# Recognition of a YlbF family regulator by an antibody Fv

The target is a YlbF family regulator from Bacillota. Its site is almost entirely helical, with many acidic side chains set among aliphatic and aromatic ones.

Target sequence: MKQLNHSLDYAKKINDYLLNLEVIKEYQKYEKIIHQDNKIIELEAKIKAYQKKIVNQKANQDENVVETIEEYQKIKNDFENHPIVVNYLYLKEEVDEILQSITSYINGQLLK

Starting Fv: VH: QVQLQQSGPRLVRPSQTLSLTCAISGDSITTEFIRWSWIRQSPSRGLEWLGRTARLSPSLNKYAVSVESRITVNPDTSRNQFTLQLNSVTPEDTALYYCARAHTRPGAINLLDYWGQGTLVTVSS VL: QSALTQPASVSGSPGQSITISCTGTSSDTGGFAYVHWYQQHPDKAPKVLLYEVSKRPSGVSSRFSGSKSGNTASLTISGLQAEDQADYHCQSLKSIFGVVFGGGTKLTVL

Structure prediction before any mutation:
Amino acid sequence: MKQLNHSLDYAKKINDYLLNLEVIKEYQKYEKIIHQDNKIIELEAKIKAYQKKIVNQKANQDENVVETIEEYQKIKNDFENHPIVVNYLYLKEEVDEILQSITSYINGQLLK
Amino acid sequence: QVQLQQSGPRLVRPSQTLSLTCAISGDSITTEFIRWSWIRQSPSRGLEWLGRTARLSPSLNKYAVSVESRITVNPDTSRNQFTLQLNSVTPEDTALYYCARAHTRPGAINLLDYWGQGTLVTVSS
Amino acid sequence: QSALTQPASVSGSPGQSITISCTGTSSDTGGFAYVHWYQQHPDKAPKVLLYEVSKRPSGVSSRFSGSKSGNTASLTISGLQAEDQADYHCQSLKSIFGVVFGGGTKLTVL
């Protein structure tokens, strides 16, 4: 218990540092926006529905699967080109780079 | 005011390494929402993005697939500059090379707002 | 990967309006969500003309405007002036981190 509590104290210090970064604040902002946007929620639901339909059509050797894939690609493109989605994905990549850098540093010290 | 000043050799022999330096004034190589990029330009290919720095670790840099096996970009925070190294060059690497500042903030993602003066590098024997 | 298609050249007379197109494909994540435009005079580095399709940075004339419909972005220059003679490049996102440019358009002012 005492060793776990000390580890949590250092984890809190890292978390406090991260929460003060502008990129993290901007990421949190877009995380909220993307989960509240009705258009994005609708596009995600359509994507999932098309994915299920394509899997089923392939299993049944349905000749219409080609048209369904083309429709799916149009919806997927709309989602991935949505400005809020693009902003979110770029911010997520920035956050991932920070987290990977911390992990790479720790792993590098453990190997030495 | 942000300024990017390029330097480096203008003639490189085939199979050698092309090396260029971009010195930054009026900004910091570690500025949030900013990445530092290399672009080249030739009559046959137009503008071609080569890669950009990561924020903290060069191992997380991003490079164009066409050059990723030969390219390295090295940030130097103490001198506020970054370098381009392109290994095993051929005459097809002859181009006008630019460094540029890239944004990652929403509203300006991958906008290249400040460019160096350009360095024409010729690869010839 | 996808290329951006621009006309190789466009010409116009002083005072006219001209439009330069930039057409992409929808094959990559985030590919056409944002389009940036750069103006490049001979022997000069490119400079930002428009960003995010239609936004003008400080110091860029309101004669320059941008729009997008589907996979085609358009740069319109109204009231064409001799100083507008330059190369124009469009840029879009190739992937989450990648950048792609159009082939460039040489504008000649007659």

All structures and outcomes here are computed predictions, and real binding may differ. Numbering is sequential along each chain. Binder residues are marked VH or VL, and unmarked residues belong to the target. Each variant is built on and compared with the current lead, initially the starting Fv.

## The CDR1 loops

VH F33N against the current lead: predicted binding favors the lead. VH Phe33 rests on Glu22, Val23, Glu26 and Leu91, whereas asparagine only grazes Glu22. The VH Arg35 salt bridge to Glu97 and the VH Asn110 hydrogen bond to Tyr90 also disappear. A small amide probably cannot cover this partly nonpolar patch.

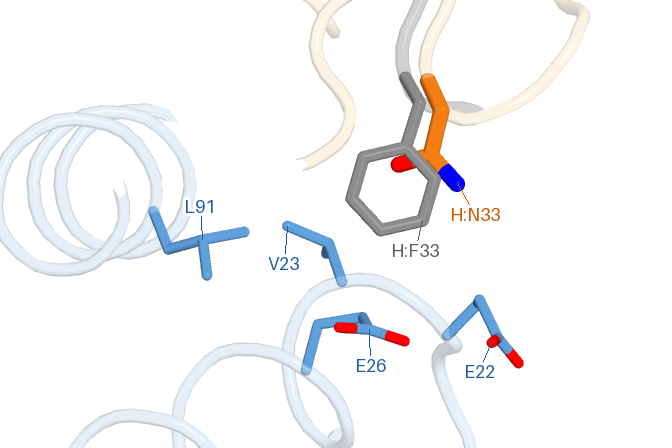
VH F33N beside Glu22, Val23, Glu26 and Leu91, with the old side chain gray, the new one orange and target residues blue. Dashes in these pictures mark polar contacts in a single prediction; the text follows the consensus of the predictions, so the two can differ.

Adding VL A33D/S95T should tighten binding, and this variant becomes the lead. VL residue 33 trades packing on Asn81 for a glancing contact with Pro83, while VL residue 95 loses its faint touch on Tyr90. Among shifts elsewhere, VH Arg105 gains a salt bridge to Glu26. The benefit may be indirect, and neither mutation can be credited alone.

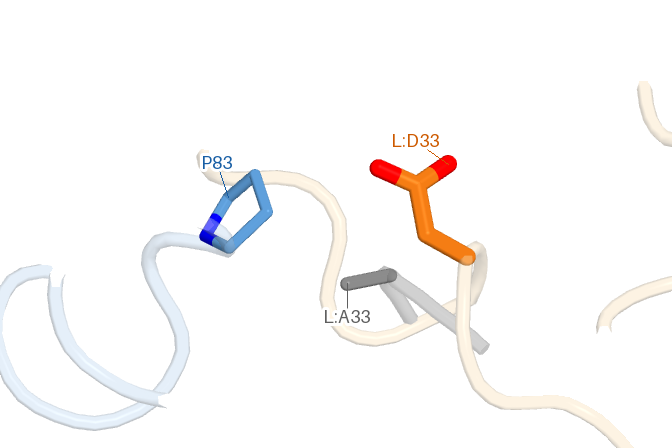
VL A33D near Pro83, with the old binder laid onto the new pose.

The VH E32R/VL D28G variant looks like a large step backward in the prediction, with no reliable binding pose. VH Glu32 lies against the like-charged Glu94, so arginine might seem a natural fit. VL Asp28 has no steady target contact, although glycine could loosen its loop. The contacts do not explain the loss.

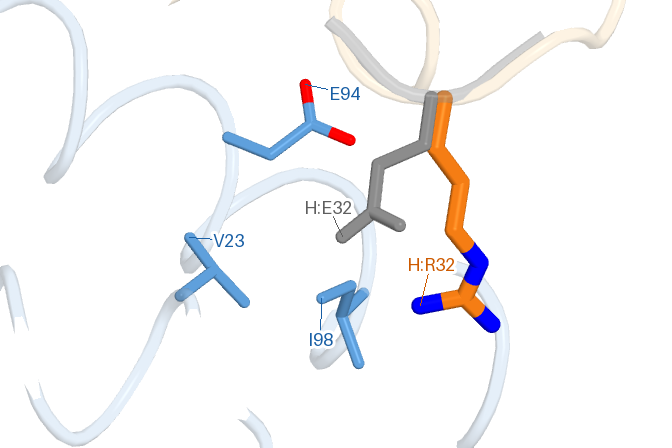
VH E32R with Val23, Glu94 and Ile98, the variant laid onto the earlier pose.

In the modelled complex, VL G30A binds about as favorably as the current lead and is not kept. Alanine packs against Pro83, where glycine only skims Asn81 and Pro83, but the added methyl group apparently contributes little.

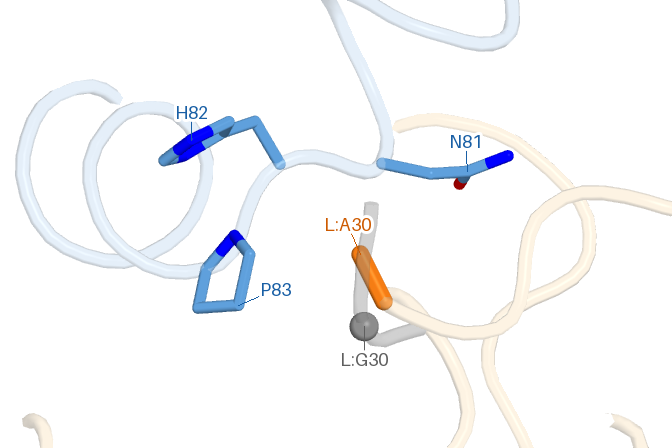
VL G30A beside Asn81, His82 and Pro83.

## The CDR3 loops and their neighbors

Compared with the current lead, VL F97G shows a large loss of predicted affinity. VL Phe97 covers Leu89, Tyr90 and Glu93 and makes a backbone hydrogen bond to Tyr90. With glycine, the Fv cannot be placed reliably, plausibly because the ring is gone and the loop is more flexible.

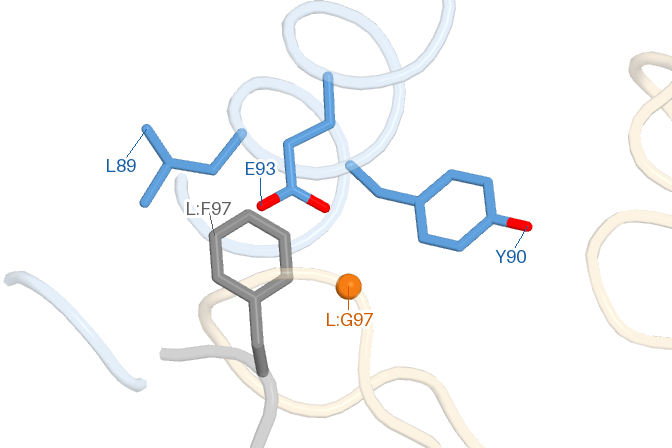
VL F97G beside Leu89, Tyr90 and Glu93.

VH F33M/R105S/P106T against the current lead: a wide predicted advantage to the lead. There, VH Phe33 contacts Val23, Leu91 and Glu94, VH Arg105 forms salt bridges with Glu22 and Glu26, and VH Pro106 sits on Asn87 and Leu91. The variant has no dependable pose. An aromatic ring, a charge and a backbone constraint vanish together, so their effects cannot be separated.

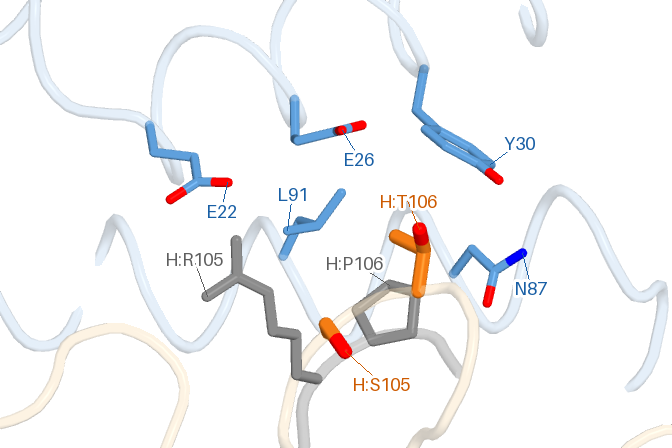
VH R105S/P106T with Glu22, Glu26, Tyr30, Asn87 and Leu91.

Introducing VH I109L is expected to weaken binding greatly. VH Ile109 fits against Val86, Asn87 and Tyr90, and the leucine variant finds no convincing placement. Because the side chains are isomers, the position of the branch probably matters more than hydrophobicity alone.

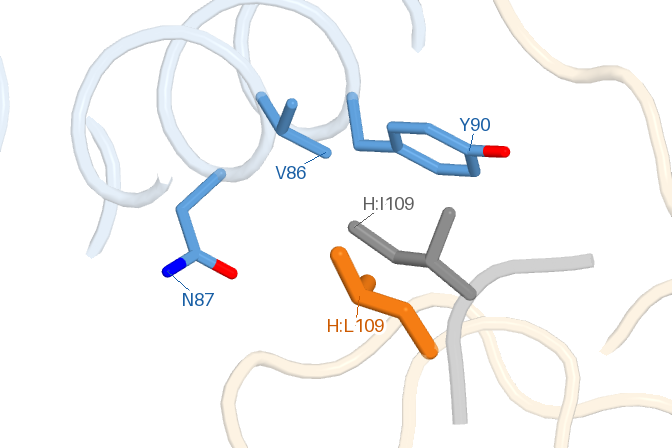
VH I109L beside Val86, Asn87 and Tyr90.

## CDR-H2 and the surrounding interface

VH L60W looks like an improvement in predicted binding and becomes the lead. Leucine contacts Glu97 and Gln100. Tryptophan keeps both, extends to Glu93 and Asp96, and hydrogen-bonds to Gln100. Its broad ring and NH donor seem well suited to this polar helix face. Elsewhere, VH Glu32 stops packing on Glu94 and gains hydrogen bonds to the backbone of Glu22 and Val23.

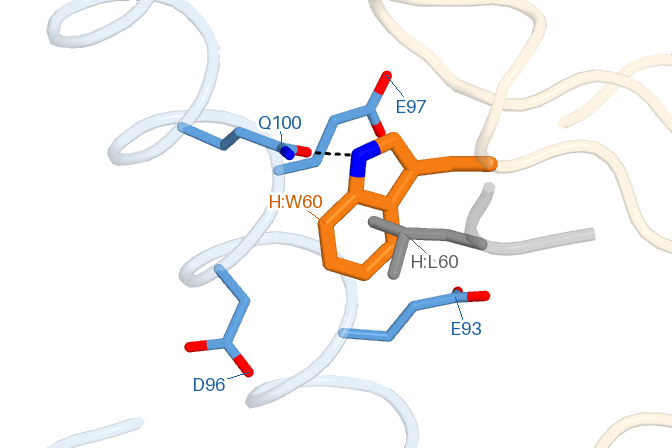
VH L60W with Glu93, Asp96, Glu97 and Gln100.

As modelled, VH L56R/VL T29H binds far less favorably than the current lead. VH Arg56 preserves leucine's packing and backbone hydrogen bond with Glu97 but loses Ile98, and VH Phe33 loses its backbone hydrogen bond to Glu94. VL His29, like threonine, merely brushes Asn81. The missing nonpolar contact is a plausible cause, though it is not isolated.

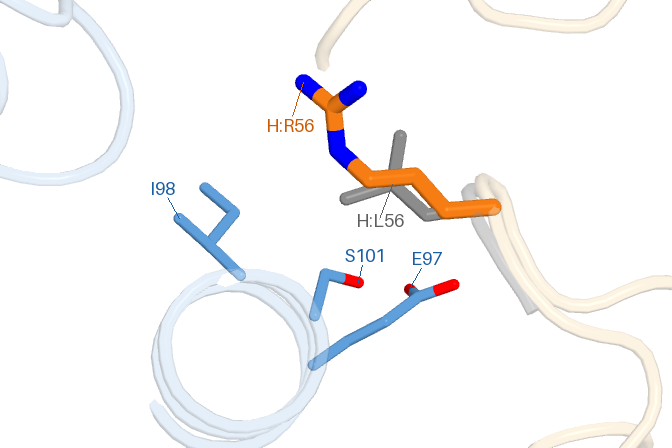
VH L56R beside Glu97, Ile98 and Ser101.

Relative to the current lead, VH F33R with VL G30A/T95V shows a steep drop in computed affinity. VH residue 33 leaves Glu22, Val23, Glu26 and Leu91 and scarcely reaches Glu93. The Fv adopts a different pose, in which VL Ala30 meets Ser101 and Ser104, and VL Val95 meets Tyr105. Losing the phenyl ring may again contribute.

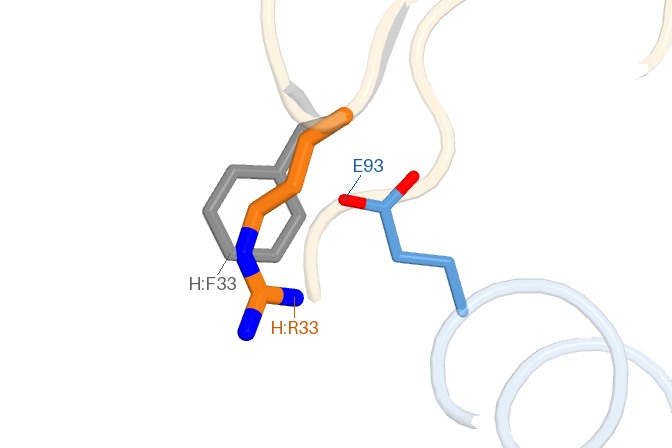
VH F33R near Glu93, with the old binder laid onto the new pose.

VH R55E/VL F97I against the current lead: the prediction strongly favors the lead. VH Arg55 forms a salt bridge with Glu94, which glutamate would likely repel. Isoleucine also replaces the VL Phe97 ring that spans Leu89, Tyr90 and Glu93. Either change could explain why no trustworthy pose emerges.

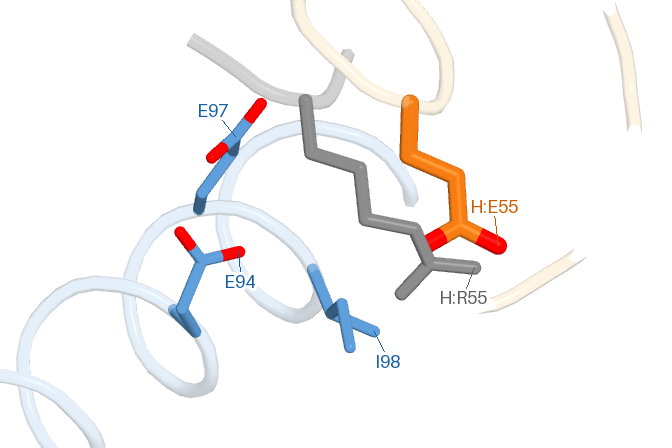
VH R55E beside Glu94, Glu97 and Ile98.

## The VL side of the interface

Adding VL G31A/D33A/G98R is predicted to tighten binding, and all three mutations carry forward. VL residue 33, alanine once more, moves from Pro83 back to Asn81, while VL residue 31 loses its slight contact with Asn81. VL Arg98, like glycine, only grazes Tyr90. New packing of VH Ile109 on Asn87 and VL Ile96 on Val86 may outweigh lost polar bonds to Glu93 and Asn87, but no single mutation can be credited.

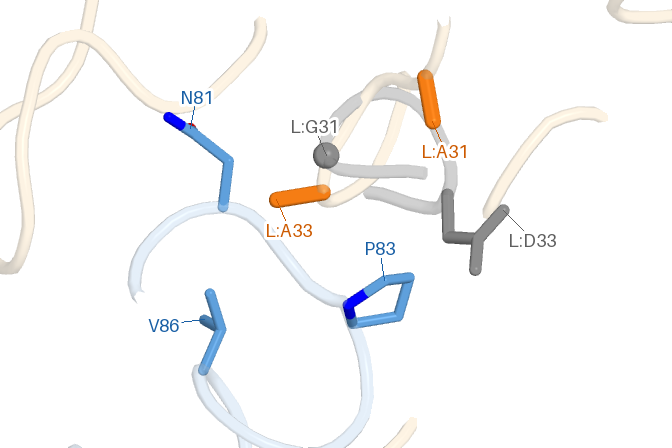
VL G31A/D33A with Asn81, Pro83 and Val86, the old binder laid onto the new pose.

VL I96R looks like a step backward for predicted binding. Isoleucine lies across Val86, Leu89 and Tyr90, whereas arginine holds no steady contact, and neighboring VL Phe97 loses its backbone hydrogen bond to Tyr90. This nonpolar patch seems ill suited to a charge, despite the acidic surroundings.

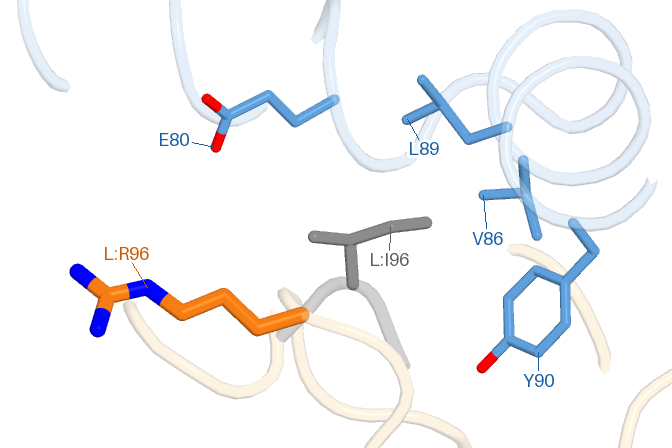
VL I96R beside Glu80, Val86, Leu89 and Tyr90.

In the computed complex, VH L56G/VL F97K binds much less favorably than the current lead. Glycine gives up the contacts of VH Leu56 with Glu97 and Ile98. VL Lys97 retains Tyr90 and Glu93 and forms salt bridges with Glu94 and Glu97, but loses Leu89 and the hydrogen bond to Tyr90. The pose shifts, and VH Phe33 leaves Leu91. The new ion pairs apparently cannot repay the lost packing.

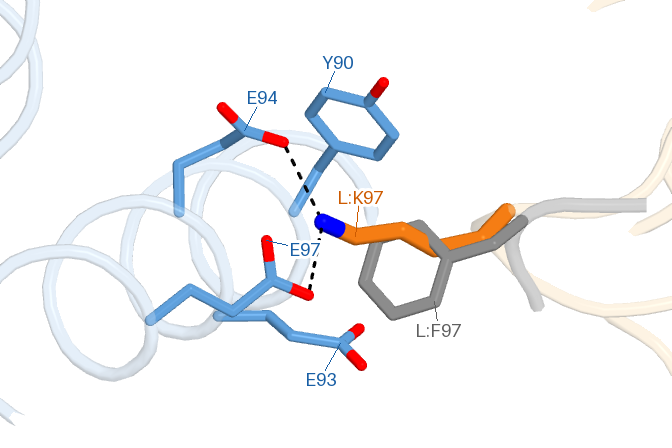
VL F97K with Tyr90, Glu93, Glu94 and Glu97, the old binder laid onto the new pose.

Compared with the current lead, VL D28N shows essentially no change in predicted affinity and is not kept. Aspartate has no steady target contact and asparagine just reaches Asp78, suggesting that charge matters little here.

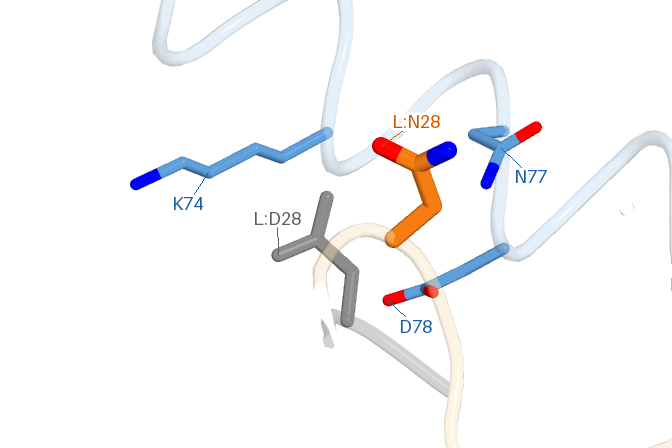
VL D28N near Lys74, Asn77 and Asp78.

## What the target wants from a binder

The best design carries VH L60W and VL G31A/S95T/G98R, and is predicted to bind far better than the starting Fv.

Final sequence: VH: QVQLQQSGPRLVRPSQTLSLTCAISGDSITTEFIRWSWIRQSPSRGLEWLGRTARLSPSWNKYAVSVESRITVNPDTSRNQFTLQLNSVTPEDTALYYCARAHTRPGAINLLDYWGQGTLVTVSS VL: QSALTQPASVSGSPGQSITISCTGTSSDTGAFAYVHWYQQHPDKAPKVLLYEVSKRPSGVSSRFSGSKSGNTASLTISGLQAEDQADYHCQSLKTIFRVVFGGGTKLTVL

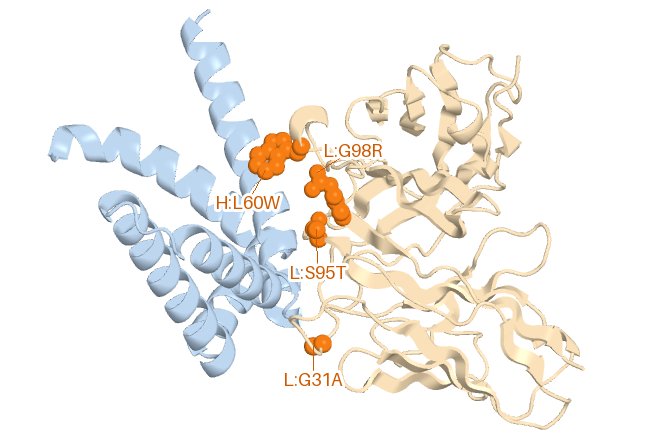
The final complex, with the target pale blue, the binder pale orange and side chains that differ from the start as orange spheres.

The predictions favor closely fitted nonpolar side chains around Val86, Leu89 and Tyr90, supplied by VH Ile109, VL Ile96 and VL Phe97, with the ring of VH Phe33 over Val23 and Leu91. Along the helix from Glu93 to Gln100, they favor a broad, hydrogen-bonding aromatic in VH Trp60. They also support keeping VH Arg55 opposite Glu94 and VH Leu56 against Ile98, although that evidence comes from paired mutations.

VL positions 28 and 30 tolerate the conservative changes tried. The changes to avoid are removing interface rings, altering the branching of VH Ile109, and trading nonpolar packing for positive charge simply because the target site is acidic.